The target is a TIGR03085 family protein from Nocardioidaceae: MQPMSRSERSALCNSALEAGQDAPTLCEGWSVKDLVVHLVVRERHPLGATGIVAPPLSFLTTRTSRALARQDFTALVERVRSGPPVWSPMALPPVERAANTLEFFVHHEDVRRAAPSWEPRELTTTEQGALWRSLAVAGRGAVRSSGVPVQLRWPGAPEGTGATTLRSGADPVVVSGEPSEVAMLLLGRDQHRGVTVEGPPDGVRRLRGSDLGL

The starting binder is a nanobody (VHH): EVQLVESGGGLVQPGGSLRLSCAASGFIFDLFGMSWVRQAPGKGLEWVATISALSGSTDYVDSVKGRFTISRDNAKKSLYLQMNSLRAEDTAVYYCAAHGFGLFFLFARFYYRGQGTLVTVSS

Folding the sequences together gives this model.
Amino acid sequence: MQPMSRSERSALCNSALEAGQDAPTLCEGWSVKDLVVHLVVRERHPLGATGIVAPPLSFLTTRTSRALARQDFTALVERVRSGPPVWSPMALPPVERAANTLEFFVHHEDVRRAAPSWEPRELTTTEQGALWRSLAVAGRGAVRSSGVPVQLRWPGAPEGTGATTLRSGADPVVVSGEPSEVAMLLLGRDQHRGVTVEGPPDGVRRLRGSDLGL
Amino acid sequence: EVQLVESGGGLVQPGGSLRLSCAASGFIFDLFGMSWVRQAPGKGLEWVATISALSGSTDYVDSVKGRFTISRDNAKKSLYLQMNSLRAEDTAVYYCAAHGFGLFFLFARFYYRGQGTLVTVSS
Repeated sequence: MQPMSRSERSALCNSALEAGQDAPTLCEGWSVKDLVVHLVVRERHPLGATGIVAPPLSFLTTRTSRALARQDFTALVERVRSGPPVWSPMALPPVERAANTLEFFVHHEDVRRAAPSWEPRELTTTEQGALWRSLAVAGRGAVRSSGVPVQLRWPGAPEGTGATTLRSGADPVVVSGEPSEVAMLLLGRDQHRGVTVEGPPDGVRRLRGSDLGL
Repeated sequence: EVQLVESGGGLVQPGGSLRLSCAASGFIFDLFGMSWVRQAPGKGLEWVATISALSGSTDYVDSVKGRFTISRDNAKKSLYLQMNSLRAEDTAVYYCAAHGFGLFFLFARFYYRGQGTLVTVSS
């Protein structure tokens, strides 16, 4: 059985080809081709993987991105499907899982949920568990600027595993739902189903008006 | 620091034309999708048009299709809106906006909007 990060990579590539290079994504202002170029740069240009590039190095990212945008879309998708080069640290299974599980899931949904009609996919408990573990780390960053105490709840979780705290404090805002849908909400996408946000009205308002897409 | 500076607004008669420009700095322009949004007097913001980052795909609100053309010049880090066959209802402050996300921390959404340029369509 493939880890979720690899199965989502393949599924994203299939969905990208089906949608076509000019289709919109939930990453406003990015077509499917733009998203694919982003993923190629991320995995094959190590400076892009560090996330913060000094101004003298930004020209390398720009030059590479322009060159890739002129290439054939199907070829670019197949570069994403093939994954990082075999010599890259990102090719190591534990590194690949940590770096990619949430990213490929959410970007796959960025393609899927930009269609006029969409439904959440049915994920296995194992897949939801992988997303849940990724949210326990990445979710802290996603809610940081809100200043609000936040807890996550996963009602369908195996016993003892369905709650996590993203930011401690009194009277937390509680975000409840399937990890896949909670992920979409916490990363600023409005396209989620079955997620509830409950807590003090001021906390809920501040969370919704904060970093979730700003 | 991100800066978006709009220009080209003014007073024009119905049926006339204007070309808006937006000069961008402080980010890697090629990697951001760009949009025009507008705010008519007493109204909220309305999305007008978007042009994608690298592929150049465009989309428009129905009310401006066939009359407005969005374009970009990545070498000049500039965004344009050619507005033809202007109508009174096009009167608004027009804003340039950049959309994108970072390579780290799982897609922090970026949205930057300029100060706006006023377009008045009146007899």

The site combines target helices, bearing Asp34, His38, Thr61, Ser65 and Arg66, with loops around Glu28, Arg189 and Leu214. Numbering is sequential along each chain, not by an antibody scheme. Every structure and outcome here comes from computational prediction, not from an assay. Each variant is made from, and compared with, the incumbent, the best design so far.

What does changing arginine 109 to glutamine in CDR3 do? Predicted binding is weaker, so the start remains the incumbent. Arg109 only grazes the target's Glu28, Gly188 and Gly213, yet the variant cannot be placed reliably. Such light contacts explain little, though a positive charge near Glu28 may help.

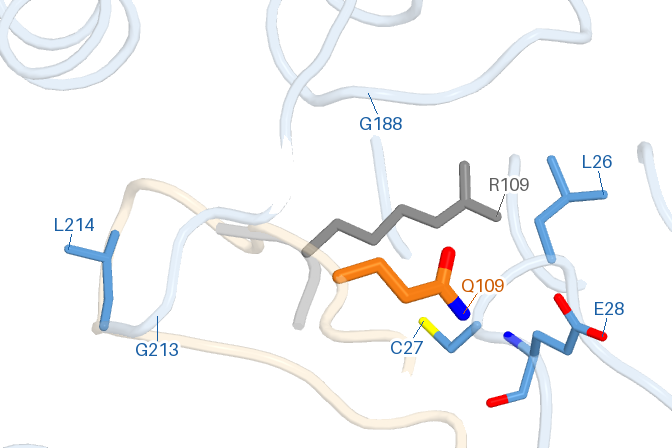
Arginine 109 to glutamine, with the old side chain gray, the new one orange, and target residues, including Glu28, Gly188 and Gly213, blue. Here and below, any dashes link polar atoms that lie close in one sampled model; the description keeps to bonds found in a majority of the models.

How does aspartate 30 to glutamate in CDR1 fare? It reduces predicted binding and is dropped. Asp30 rests against the target's Thr62 and forms a salt bridge with Arg66; with glutamate, the binding mode is uncertain. The charge is the same, so side-chain length probably matters.

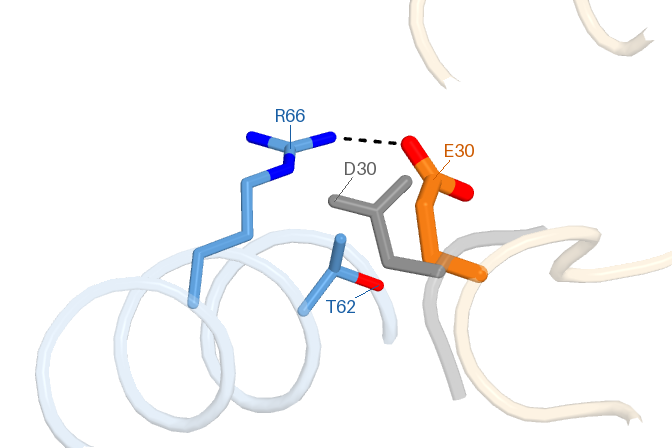
Aspartate 30 to glutamate, beside target Thr62 and Arg66.

What follows from phenylalanine 104 to histidine with phenylalanine 107 to threonine, both in CDR3? This variant is expected to be a weaker binder, and the incumbent stays. Phe104 brushes target Gly51, while Phe107 lies against target Glu103, His107 and Arg189. No dependable complex emerges with the more polar pair, and neither substitution can be blamed alone.

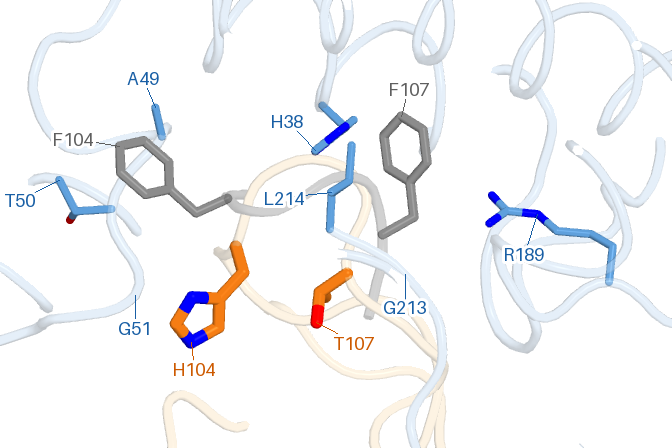
Phenylalanine 104 to histidine and phenylalanine 107 to threonine, near target His38, Gly51 and Arg189.

What about leucine 54 to proline in CDR2? Predicted binding is reduced, and leucine stays. Leu54 contacts the target's Val37, Ser65 and Ala69, and its backbone hydrogen-bonds to Asp34. Proline has no amide hydrogen and constrains the loop, which may explain why the variant has no clear placement.

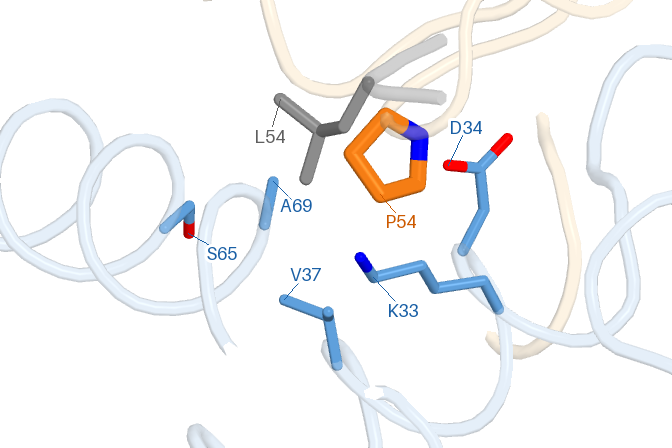
Leucine 54 to proline, overlaid on the incumbent's pose, with target Asp34, Val37, Ser65 and Ala69.

How does leucine 31 to phenylalanine in CDR1 compare? Predicted binding is stronger, and this variant becomes the incumbent. The backbone hydrogen bond to target Trp30 persists, and the ring adds packing against Thr61 and Ser65, apparently reaching helix surface that leucine leaves uncovered. In CDR2, Ser55 gains contact with target Lys33 and a hydrogen bond to Asp34, Ser57 settles against target Asp22, and Leu54 loses target Ala69.

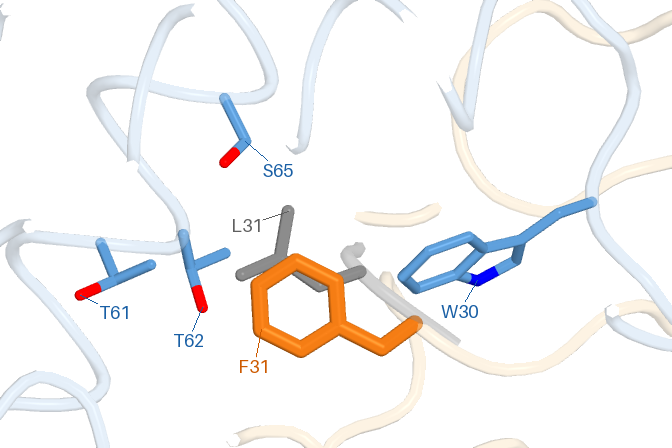
Leucine 31 to phenylalanine, with target Trp30, Thr61, Thr62 and Ser65.

What if CDR1 takes isoleucine 28 to threonine and phenylalanine 31 to glutamine? Predicted binding is much weaker, so neither is kept. Ile28 lightly touches the target's Ser58 and Thr62, while Phe31 covers target Thr61 and Ser65. The variant's position is unresolved; lost hydrophobic surface is a plausible cause, at either residue or both.

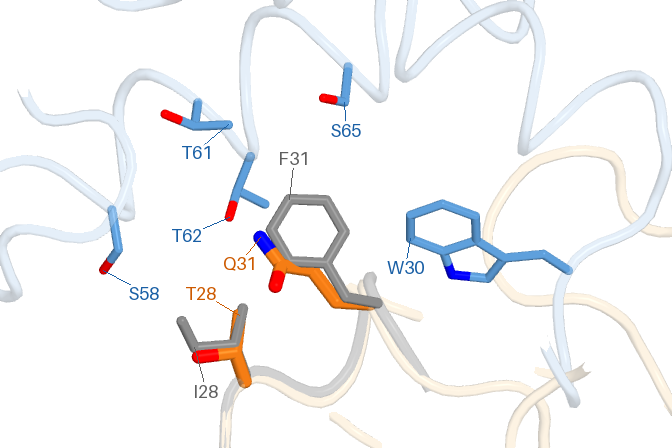
Isoleucine 28 to threonine and phenylalanine 31 to glutamine, overlaid on the incumbent's pose, near target Ser58, Thr61 and Ser65.

What is the effect of serine 57 to valine in CDR2? Predicted binding is essentially unchanged, and the incumbent keeps serine. Valine gives up the hydrogen bond to target Asp22 but still leans on that residue. The binder shifts, and its Ser55 loses contact with target Lys33. The bond to Asp22 seems dispensable.

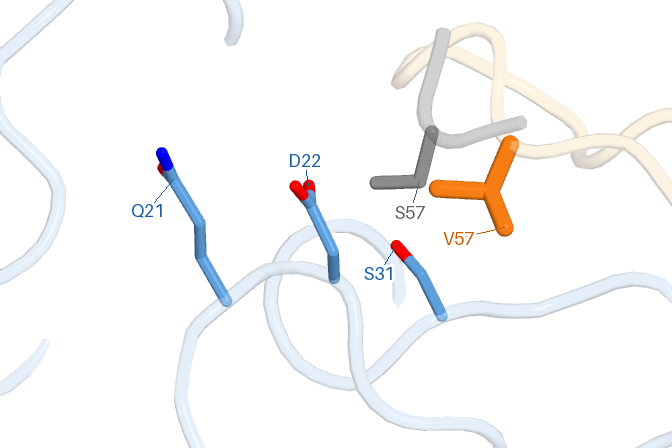
Serine 57 to valine, with target Gln21, Asp22 and Ser31.

How do aspartate 30 to glutamine and arginine 109 to serine fare together? The result is expected to be a far weaker binder and is set aside. In the incumbent, Asp30 pairs with target Arg66, and Arg109 hydrogen-bonds to the backbone of target Gly188. The variant lacks both charges and has no trustworthy pose; either loss could contribute.

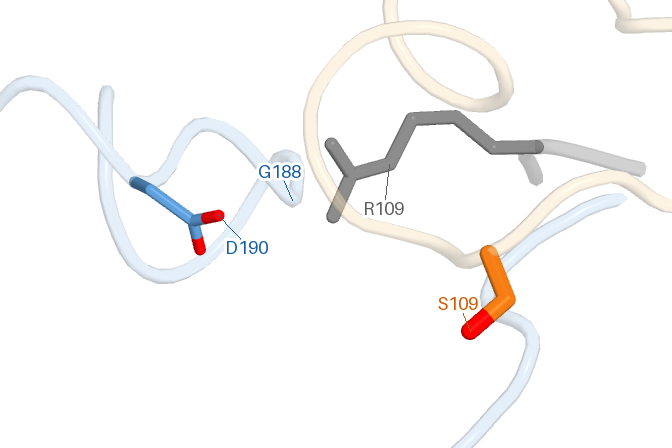
Arginine 109 to serine, overlaid on the incumbent's pose, with target Gly188 and Asp190.

And leucine 103 to asparagine with arginine 109 to methionine, in CDR3? Predicted binding falls sharply, and the incumbent stands. Leu103 only skims the target's His38 and Ile52. Methionine cannot reproduce arginine's hydrogen bond to target Gly188, but with paired substitutions and no reliable complex, the cause stays open.

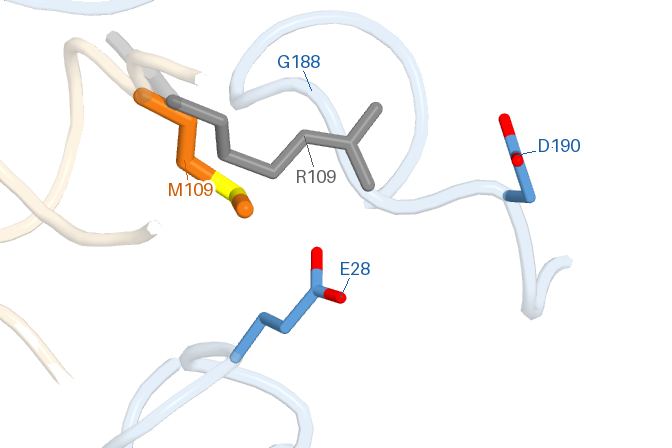
Arginine 109 to methionine, with target Glu28, Gly188 and Asp190.

What comes of serine 55 to asparagine in CDR2 with histidine 99 to tyrosine in CDR3? Predicted binding is greatly reduced, and both are discarded. Ser55 hydrogen-bonds to target Ser31 and Asp34, and His99 to target Glu28. Larger side chains may not fit these polar contacts, although the variant's pose is too uncertain to show it.

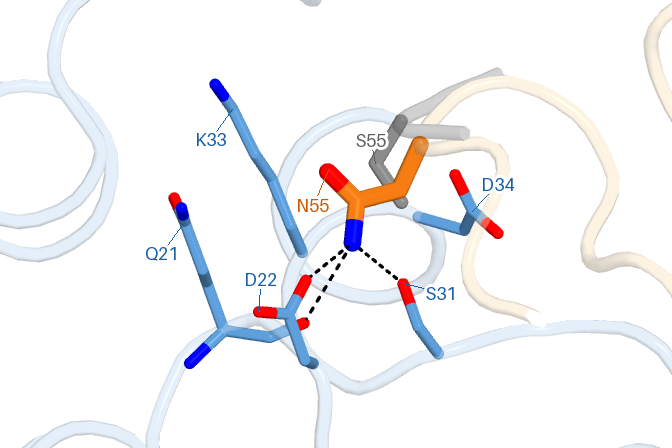
Serine 55 to asparagine, near target Ser31, Lys33 and Asp34.

What happens with phenylalanine 31 to histidine and serine 55 to lysine? A much weaker binder is expected, so the incumbent remains. Histidine offers a smaller, more polar ring to the target's Thr61 and Ser65. Lysine replaces the hydroxyl bonded to target Ser31 and Asp34 with a long, positive chain near Lys33. Either could account for the absence of a well-defined complex.

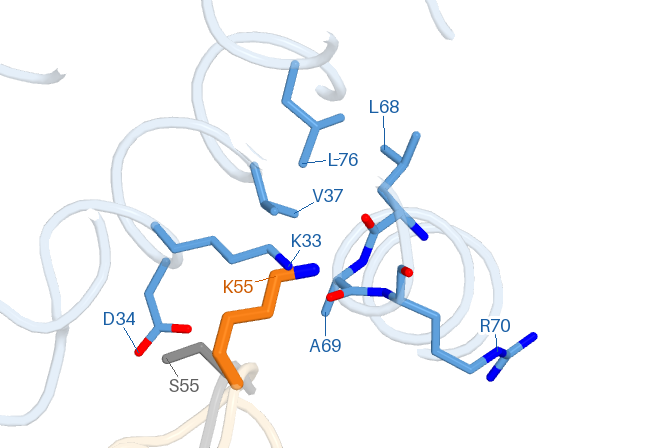
Serine 55 to lysine, overlaid on the incumbent's pose, near target Lys33, Asp34 and Val37.

Where do phenylalanine 105 to glycine and phenylalanine 107 to glycine, in CDR3, lead? Predicted binding is much stronger, making this the incumbent. Beforehand, Phe105 scarcely reaches target Arg42 and Glu103, and Phe107 sits against target Ala142 and Leu187. Afterward, the Gly105 backbone hydrogen-bonds to target Arg189, and Gly107 grazes the target's last residues, Leu212 to Leu214.

The binder's Phe31, Phe101 and Leu103 gain packing against target His38, Gly188 and Leu214, respectively. Its Asp30 and Ser57 lose packing against target Arg66 and Asp22, and its Ala53 loses a backbone bond to target Asp34. Less bulk and more backbone freedom may let CDR3 seat better, but the credit belongs to the pair.

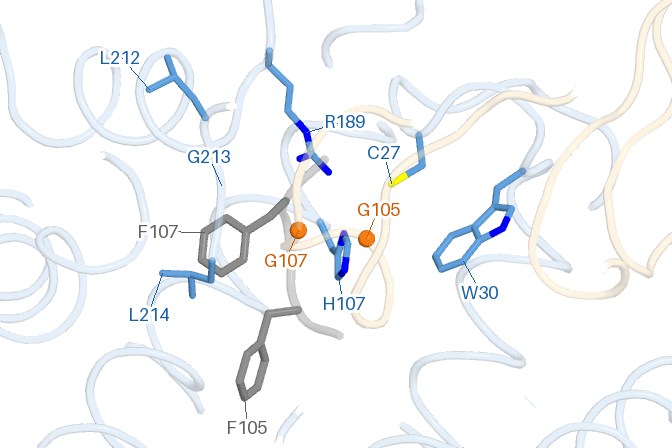
Phenylalanines 105 and 107 to glycine, near target His107, Arg189 and Leu214.

What does glycine 33 to tyrosine in CDR1 bring? Predicted binding is far weaker, and glycine is retained. Gly33 just meets the target's Glu28 and Gly29. The variant finds no convincing placement, plausibly because there is no room for a ring against this loop.

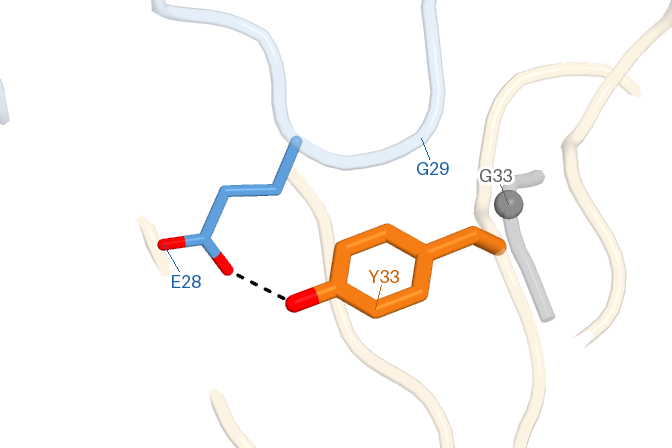
Glycine 33 to tyrosine, beside target Glu28 and Gly29.

How does CDR2 respond to serine 52 to threonine plus serine 57 to valine? Predicted binding is improved, and both carry forward. Hydrogen bonds from Ser52 to target Asp34 and from Ser57 to target Asp22 give way to packing, Thr52 against target Gly29 and Val57 against Asp22. Binder Leu106 loses its packing with target Leu214. Valine alone makes little difference in an earlier incumbent, so threonine's extra methyl group may be responsible, though it is not tested separately.

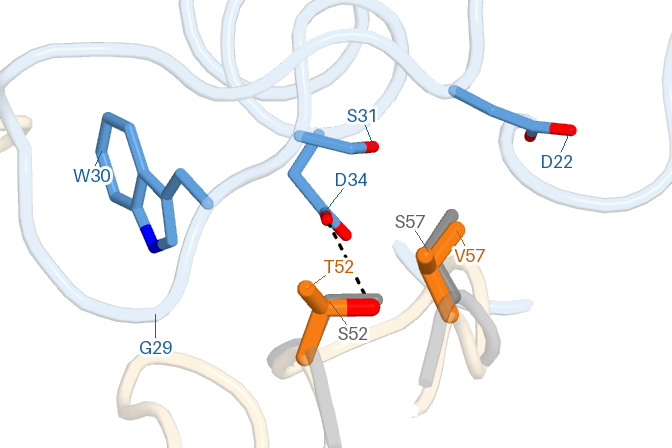
Serine 52 to threonine and serine 57 to valine, near target Asp22, Gly29 and Asp34.

What results from leucine 103 to serine in CDR3? Predicted binding stays about the same, and the incumbent holds. Leu103 lies against the target's Gly51 and Leu214, whereas serine keeps only a faint contact with Leu214. That packing appears to contribute little.

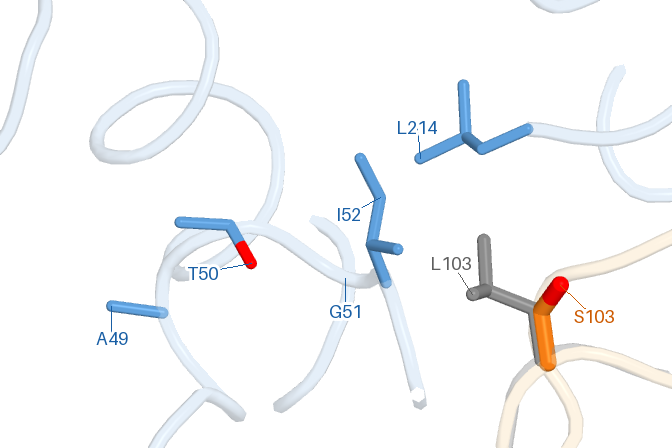
Leucine 103 to serine, near target Gly51, Ile52 and Leu214.

The best design overall carries Phe31, Thr52, Val57, Gly105 and Gly107, and is expected to be a much stronger binder than the start: EVQLVESGGGLVQPGGSLRLSCAASGFIFDFFGMSWVRQAPGKGLEWVATITALSGVTDYVDSVKGRFTISRDNAKKSLYLQMNSLRAEDTAVYYCAAHGFGLFGLGARFYYRGQGTLVTVSS

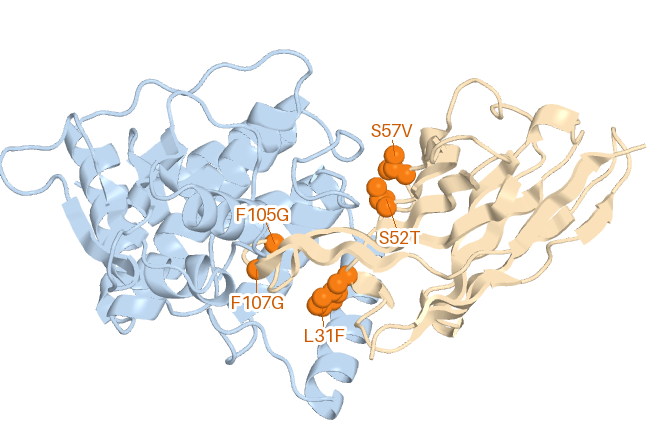
The final complex, with the target pale blue, the binder pale orange, and side chains that differ from the start as orange spheres.

Against this target, the predictions favor a CDR1 with a short acidic side chain at 30 for target Arg66, a hydrophobic aromatic ring at 31 for target His38 and Thr61, and glycine at 33. In CDR2 they favor Leu54, with its backbone bond to target Asp34, and a small hydroxyl side chain at 55 for target Ser31 and Asp34, flanked by compact, branched residues at 52 and 57.

In CDR3 they favor glycines at 105 and 107 together, among larger residues that supply the modelled packing: Phe101 against target Cys27, Gly188 and Arg189; Phe104 against target His38, Val41 and Arg42; and Leu106 against target Glu103, His107 and Leu187. Binder Arg109 ends in a salt bridge with target Glu28, while binder position 103 accepts leucine or serine. The predictions argue against lengthening the binder's Asp30, adding a bulky ring at 33, placing proline at 54 or removing the charge at 109. Polar replacements at 31 and larger residues at 55 also look unfavorable, though that evidence comes only from paired substitutions.